# Exploring a minibinder against a TlpA family disulfide reductase

On the surface of a bacterial TlpA family protein disulfide reductase, loops and short stretches of helix bring together a tryptophan, a phenylalanine and several aliphatic side chains. Polar and charged residues border this greasy patch. Our 68-residue minibinder covers it mainly with its first and third helices.

Target sequence: MKFLKLSLLLLCLYACKEEAGDAAQSDDLEVYDFNGLEPLLNQNDDKTYVVNFWATWCAPCIKELPYFEQLNRDYKEKNVEVLLVSLDFPRQYDKKLKPYIKDKNLQSRVVALNDPDMNTWIPKVNEDWTGAIPATIIYNSSGRKFYEKSFTYEELVNELRTFIEN

Starting binder: QDPLAGDKPAIRFLEAMVKELVGIEGEKAKRETEEFLAKLAKVESPEERQRLILEYKEEIADRISAQQ

Predicted structure:
């Protein structure tokens, strides 16, 4: 057996693999009050945005979240971007929200909204919004629609198509 | 006249959270919330009501999370 050559080969393989490994990423969570969030709900560009309001404690939100992740993957080349806006409270960020994002390997952009003045900002998102989640906005330069409901993937795609097709 | 009319969006959000907790702890969570809202309706300061609602929501979120 090539024990000395194996030791040199093992050292070489170890050194080569260091370049393939990424450094551990810090858990950065973008946190906004509503004034900071509002520009992300009204972007003036050529993209179609799908904005979903959710929380880790919201069971129907969790059940549909994979559909938003799938939408983000399947429609990226159609200039569609998903934004996941967490309504988790700050003391849940480290215990629930950040672990959930990491464990599920969420690829959509996730931000947190931390604004205790819900009576002011909920109507500003949509006049008819009762405040219940899940809730979704789909918008682009041509239009905007608000949904206070859960989606299947087919339902979500059907609504999205009204924004990206004629 | 509803003394909590100005807090309706925040209370509806709380009620959605309580619905999740009812699924975990049963109907006592709903009764506790009804008692909280009854006491809240007697609080005159809108700012104090907002603070009390936030504290209650944080407690409900902790209870939901403890079961997950």
């Amino acid at each position: 057996m090539k024990f000395l050559k194996l030791s040199l080969l093992l050292l070489c393989l170890y050194a080569c693999k260091e370049e393939a490994g990424d450094a551990a990423q810090s858990d950065d969570l973008e946190v906004y009050d509503f004034n900071g969030l509002e520009p992300l709900l009204n972007q003036n560009d050529d993209k179609t945005y799908v904005v979903n309001f959710w929380a880790t404690w919201c069971a129907p939100c969790i059940k549909e979240l994979p559909y938003f992740e799938q939408l983000n993957r399947d429609y990226k080349e159609k200039n569609v971007e998903v934004l996941l806006v967490s309504l988790d409270f700050p003391r849940q960020y480290d215990k629930k929200l950040k672990p959930y994002i990491k464990d599920k390997n969420l690829q959509s952009r996730v931000v947190a909204l931390n604004d205790p003045d819900m009576n002011t900002w909920i109507p500003k998102v949509n006049e008819d919004w009762t405040g219940a989640i899940p809730a979704t906005i789909i918008y682009n330069s041509s239009g905007r629609k608000f949904y206070e409901k859960s989606f299947t993937y087919e339902e979500l795609v059907n609504e999205l198509r009204t924004f990206i097709e004629n | 006249q509803d003394p909590l009319a100005g807090d309706k969006p925040a209370i509806r959000f709380l009620e959605a959270m309580v619905k999740e907790l009812v699924g975990i702890e049963g109907e006592k969570a709903k009764r506790e919330t009804e008692e909280f809202l009854a006491k809240l309706a007697k609080v005159e300061s809108p700012e104090e009501r907002q603070r009390l609602i936030l504290e209650y929501k944080e407690e409900i979120a902790d209870r939901i999370s403890a079961q997950q």

At the start, binder F13 and M17 on helix 1 lie against target W57, while helix 3 covers target F89 and forms salt bridges with target R91. The binder's opening loop hydrogen-bonds to target N119.

Every structure here, and every gain, loss or lack of change in binding, is computed rather than measured. Each mutant is made from and compared with the template, meaning the best design so far.

## L54A

L54A, in helix 3, leaves predicted binding about unchanged. The leucine rests on target F89, whereas alanine makes no lasting contact, which suggests that this packing is dispensable. The starting design remains the template.

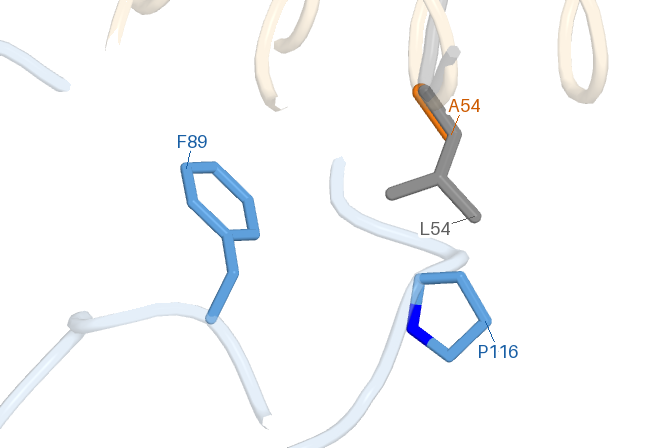
L54A near target F89 and P116, with the old side chain in gray, the new one in orange and target residues in blue. Each close-up shows one of several predicted models, with close polar atoms joined by dashes; a bond that most other predictions lack is treated as absent in the text.

## F13Y, E20R and L54I

Together, F13Y, E20R and L54I are expected to hurt badly. In the template, binder F13 sits against target W57, L87 and M118, binder E20 against target W57, and binder L54 against target F89. The mutant cannot be placed reliably on the target, so its contacts are unknown and no single mutation can be blamed.

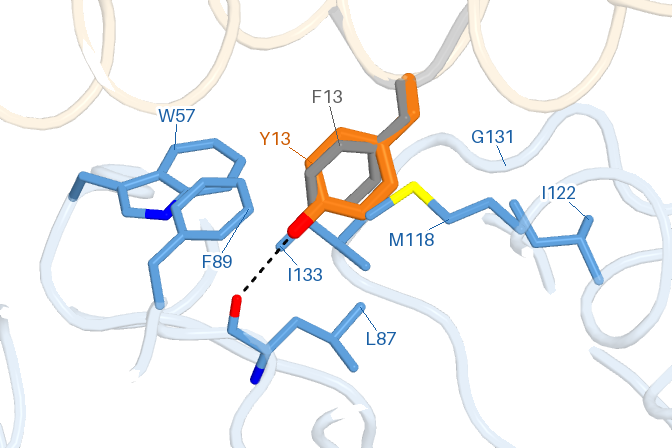
F13Y among target residues including W57, L87 and M118.

## R12M, F13Y and A61I

The mutant carrying R12M, F13Y and A61I is predicted to bind much more weakly. Binder M12 keeps the arginine's contact with target T130, Y13 additionally reaches target I122 and G131, and position 61 shifts from target F89 to W57 and Q92. Tyrosine is shared with the previous mutant, and burying its hydroxyl may be costly, but neither mutant isolates it.

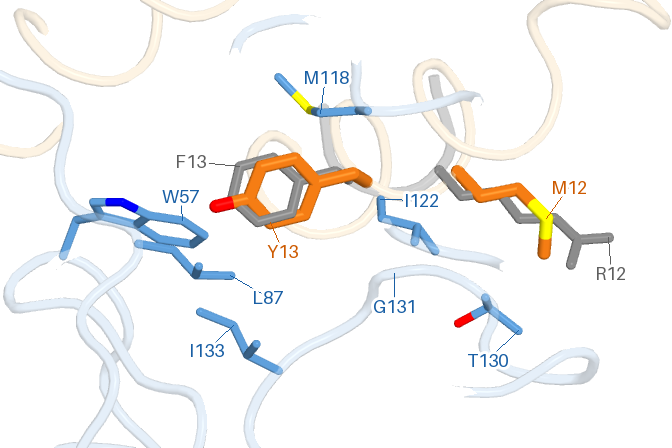
F13Y and R12M with target residues including W57, M118, I122 and T130.

## G6E

Predicted binding is essentially unchanged by G6E in the opening loop. The hydrogen bond to target N119 comes from the binder's backbone, so glutamate can keep it just as glycine does.

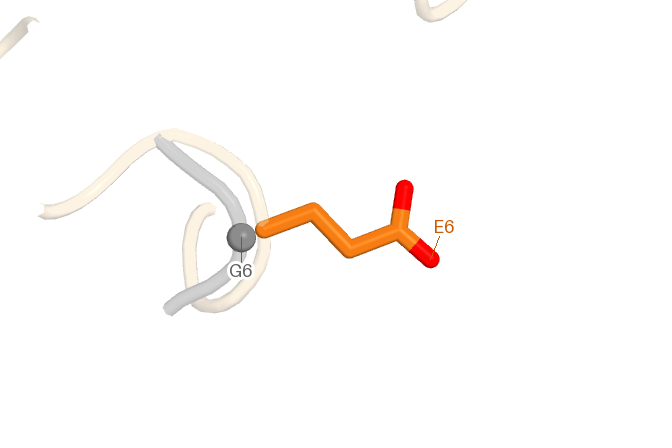
G6E, with no target residue close enough to be drawn.

## A16P

A16P sharply reduces predicted binding. The alanine only grazes target A132, and proline has no persistent contact. So small a loss is an unlikely explanation; more plausibly, proline, which lacks a backbone amide hydrogen, disturbs helix 1.

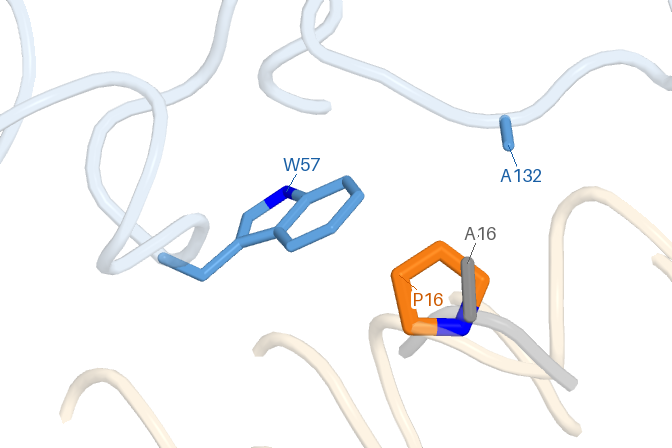
A16P beside target W57 and A132.

## L54D

With L54D, predicted binding stays about level. Packing against target F89 gives way to a faint touch on target P116. As with alanine, the leucine's hydrophobic bulk seems unnecessary.

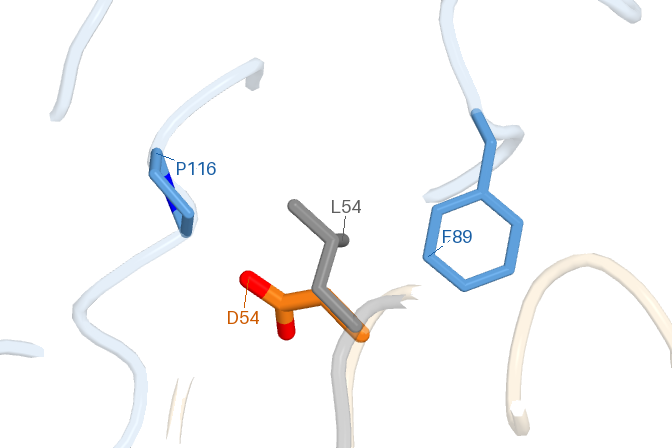
L54D beside target F89 and P116.

## F13M

F13M is expected neither to help nor to hurt appreciably. Methionine settles against target I122 and G131 instead of W57, L87 and M118, while binder A10, L54 and K57 pick up contact with target M118. A flexible nonpolar side chain can apparently stand in for the ring. The template is still the starting design.

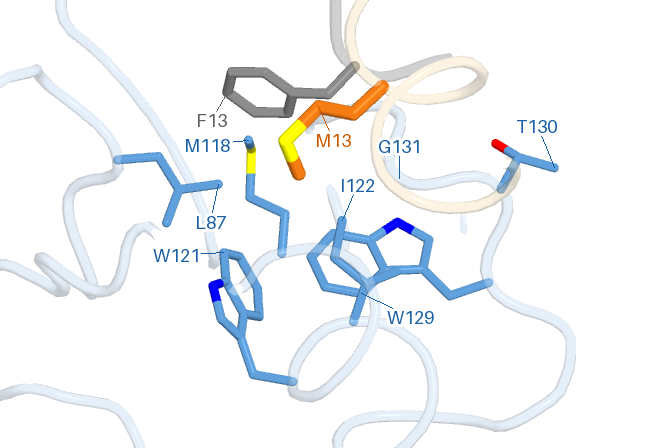
F13M among target residues including L87, M118, I122 and G131.

## R31K, K57Q and I64L

With R31K, K57Q and I64L, the binder is predicted to bind much more tightly, and this mutant becomes the template. Position 31, on helix 2, has no stable target contact before or after. On helix 3, Q57 keeps the lysine's contact with target F89 and adds target M118, while L64 lies on target W57 as isoleucine did. The backbone of binder A61 also gains a hydrogen bond to target Q92.

Removing a charge beside hydrophobic residues may help, as may leucine's greater preference for helices, but the credit cannot be divided.

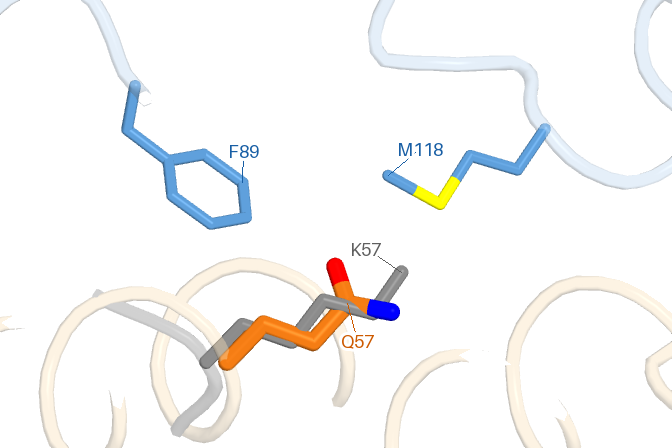
K57Q beside target F89 and M118.

## D62E

D62E makes little difference to predicted binding and is not kept. The longer side chain on helix 3 trades a salt bridge with target R91 for one with target K95, while touching target R91 and hydrogen-bonding to target Q92. Binder E58 loses some of its hold on target R91, so gains and losses may cancel.

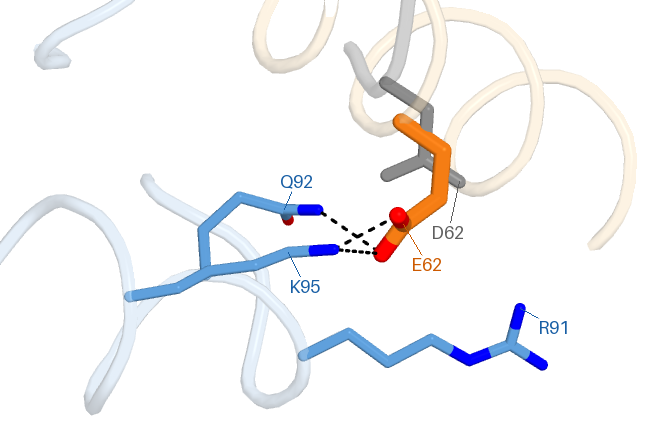
D62E with target R91, Q92 and K95.

## I24P

Predicted binding improves with I24P, which joins the template. Neither residue at this helix 2 position makes sustained contact with the target. Elsewhere, binder Q50 meets target D117 and binder D62 hydrogen-bonds to target Q92, while other contacts lapse. These shifts offer no clear explanation, though proline might favor a useful local backbone shape.

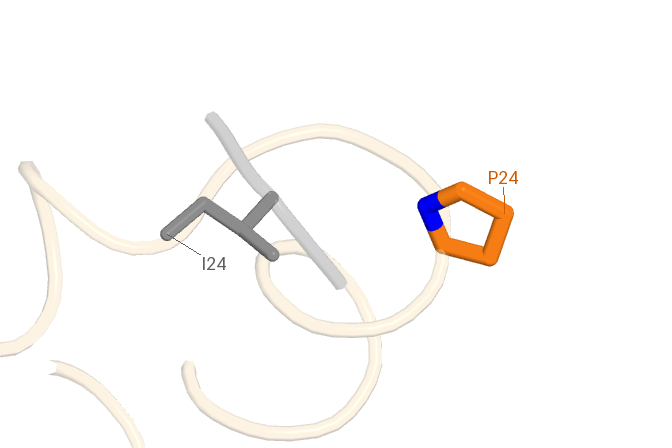
I24P, with the old binder laid onto the new pose and no target residue near enough to draw.

## M17Y

M17Y is expected to hurt a great deal. Tyrosine touches target W57 and F89 just as methionine does, but binder F13, one helical turn away, loses contact with both. The rigid, bulkier ring may crowd its neighbor.

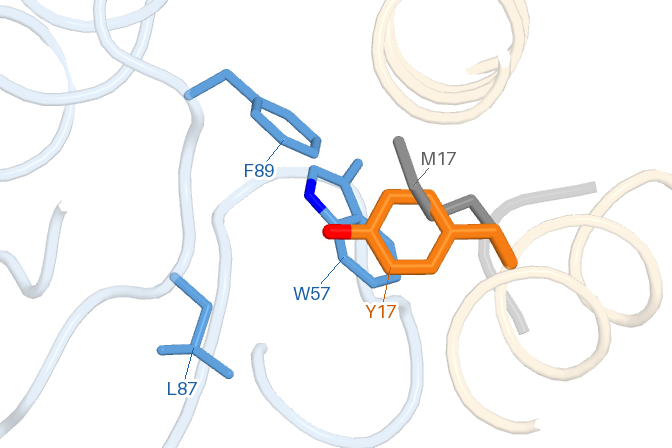
M17Y with target W57, L87 and F89.

## Q50K

The Q50K mutant is predicted to bind more weakly. Lysine at this helix 3 position keeps the glutamine's packing against target D117 and adds a salt bridge to it. The contacts do not explain the loss, a reminder that a new charge pair need not be a net gain.

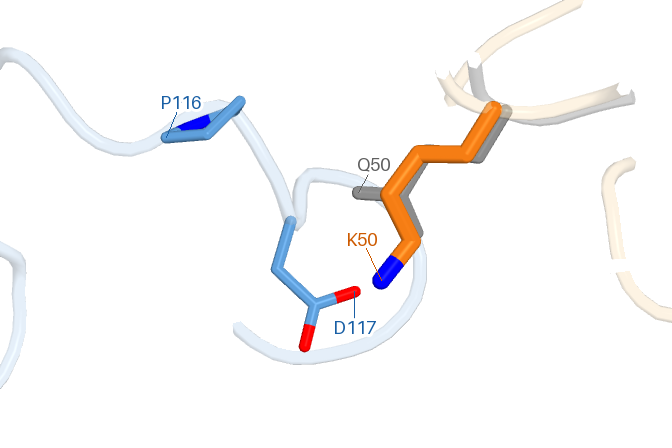
Q50K beside target P116 and D117.

## L64R

L64R has no clear effect on predicted binding, so leucine stays. Arginine still lies along target W57 and also hydrogen-bonds to its backbone. Binder E20, however, loses its contacts with target W57 and A59, which may offset the new bond.

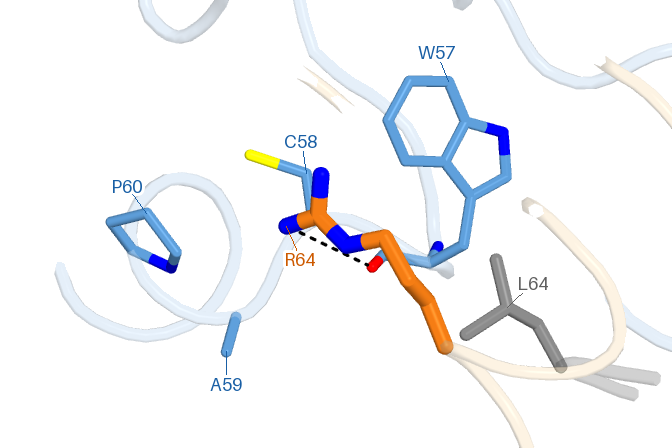
L64R with target W57, C58, A59 and P60.

## D7E, A16L and E20D

Predicted binding is reduced when D7E, A16L and E20D are combined. In the binder's loop, E7 loses the aspartate's hydrogen bond to target N119. On helix 1, L16 gains packing against target A132, but the shorter D20 gives up target W57, C58 and A59 and merely brushes P60. The losses may outweigh the gain, although no mutation is tested alone.

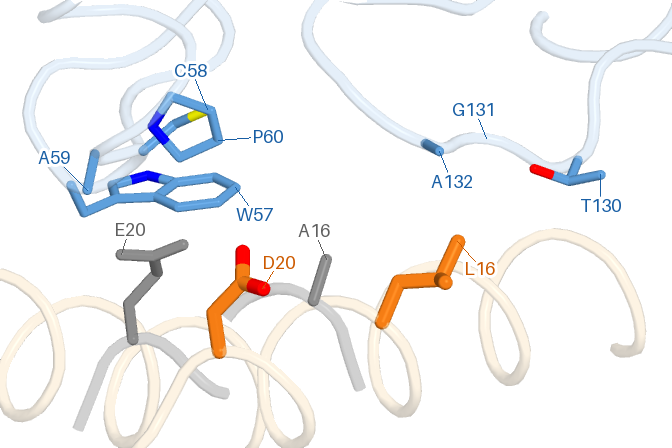
E20D and A16L with target residues including W57, A59, P60 and A132.

## E59D

After E59D, predicted binding is much the same, and the template stands. Both acids only skim target R91 from helix 3, consistent with a peripheral role.

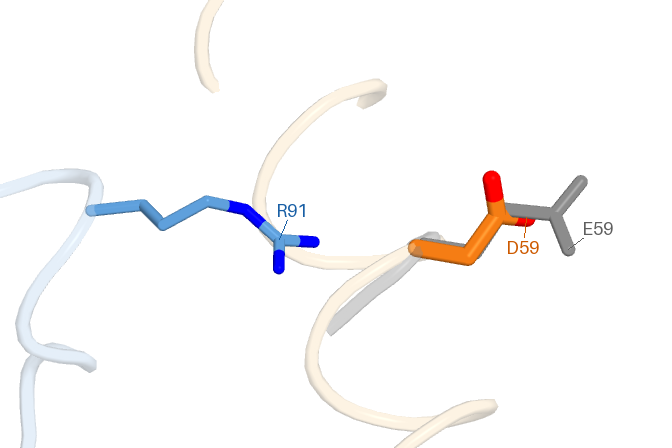
E59D near target R91.

## E20L

E20L is predicted to tighten binding and is carried forward. Leucine gives up the glutamate's hydrogen bond to the backbone of target A59, but keeps contact with target W57 and C58 and adds P60. Binder F13 also trades target F89 for I122 and G131. A hydrocarbon side chain probably suits this largely nonpolar spot better than a carboxylate does.

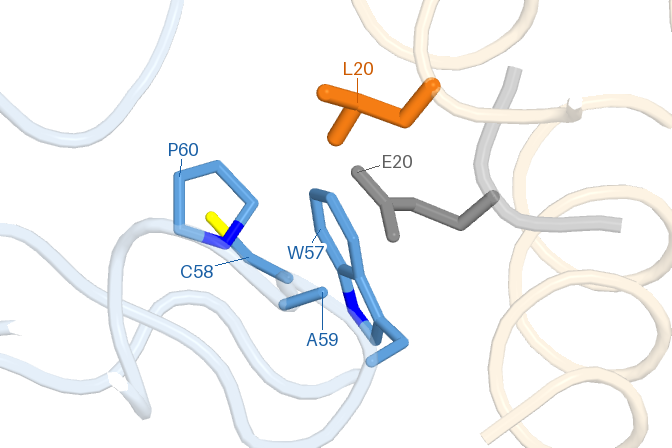
E20L with target W57, C58, A59 and P60.

## The design with E20L, I24P, R31K, K57Q and I64L

The best design overall carries these five mutations. It is predicted to bind much more tightly than the start, and its interface is modelled with confidence.

Final binder: QDPLAGDKPAIRFLEAMVKLLVGPEGEKAKKETEEFLAKLAKVESPEERQRLILEYQEEIADRLSAQQ

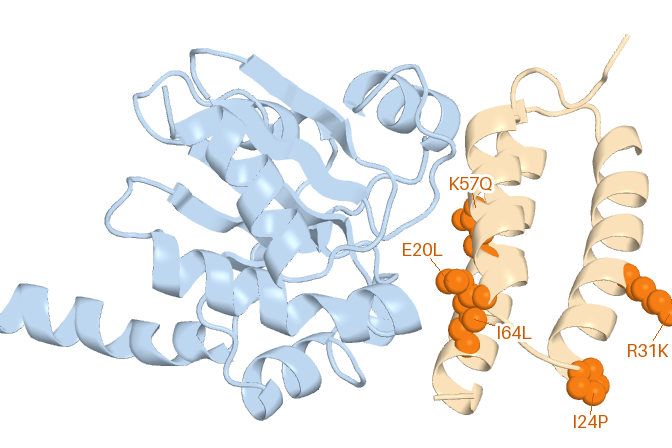
The final complex, with the target in pale blue, the binder in pale orange and side chains that differ from the start as orange spheres.

## What this target wants from a binder

The predictions favor nonpolar cover over target W57, F89 and M118. On binder helix 1, that means phenylalanine or methionine at 13, methionine rather than tyrosine at 17, and leucine rather than glutamate at 20. On helix 3, they favor Q57 and L64, which arrive together with K31, although arginine also serves at 64.

Around the rim, the modelled interface keeps hydrogen bonds from binder D7 and nearby backbone to target N119, and salt bridges from binder E58 and D62 to target R91. Binder positions 6, 54, 59 and 62 tolerate the single mutations tried.

The predictions argue against lysine at binder position 50 and, less certainly, tyrosine at 13. Proline depends on its setting: it is favored at 24, away from the interface, but strongly disfavored at 16, within the helix that carries much of the hydrophobic contact.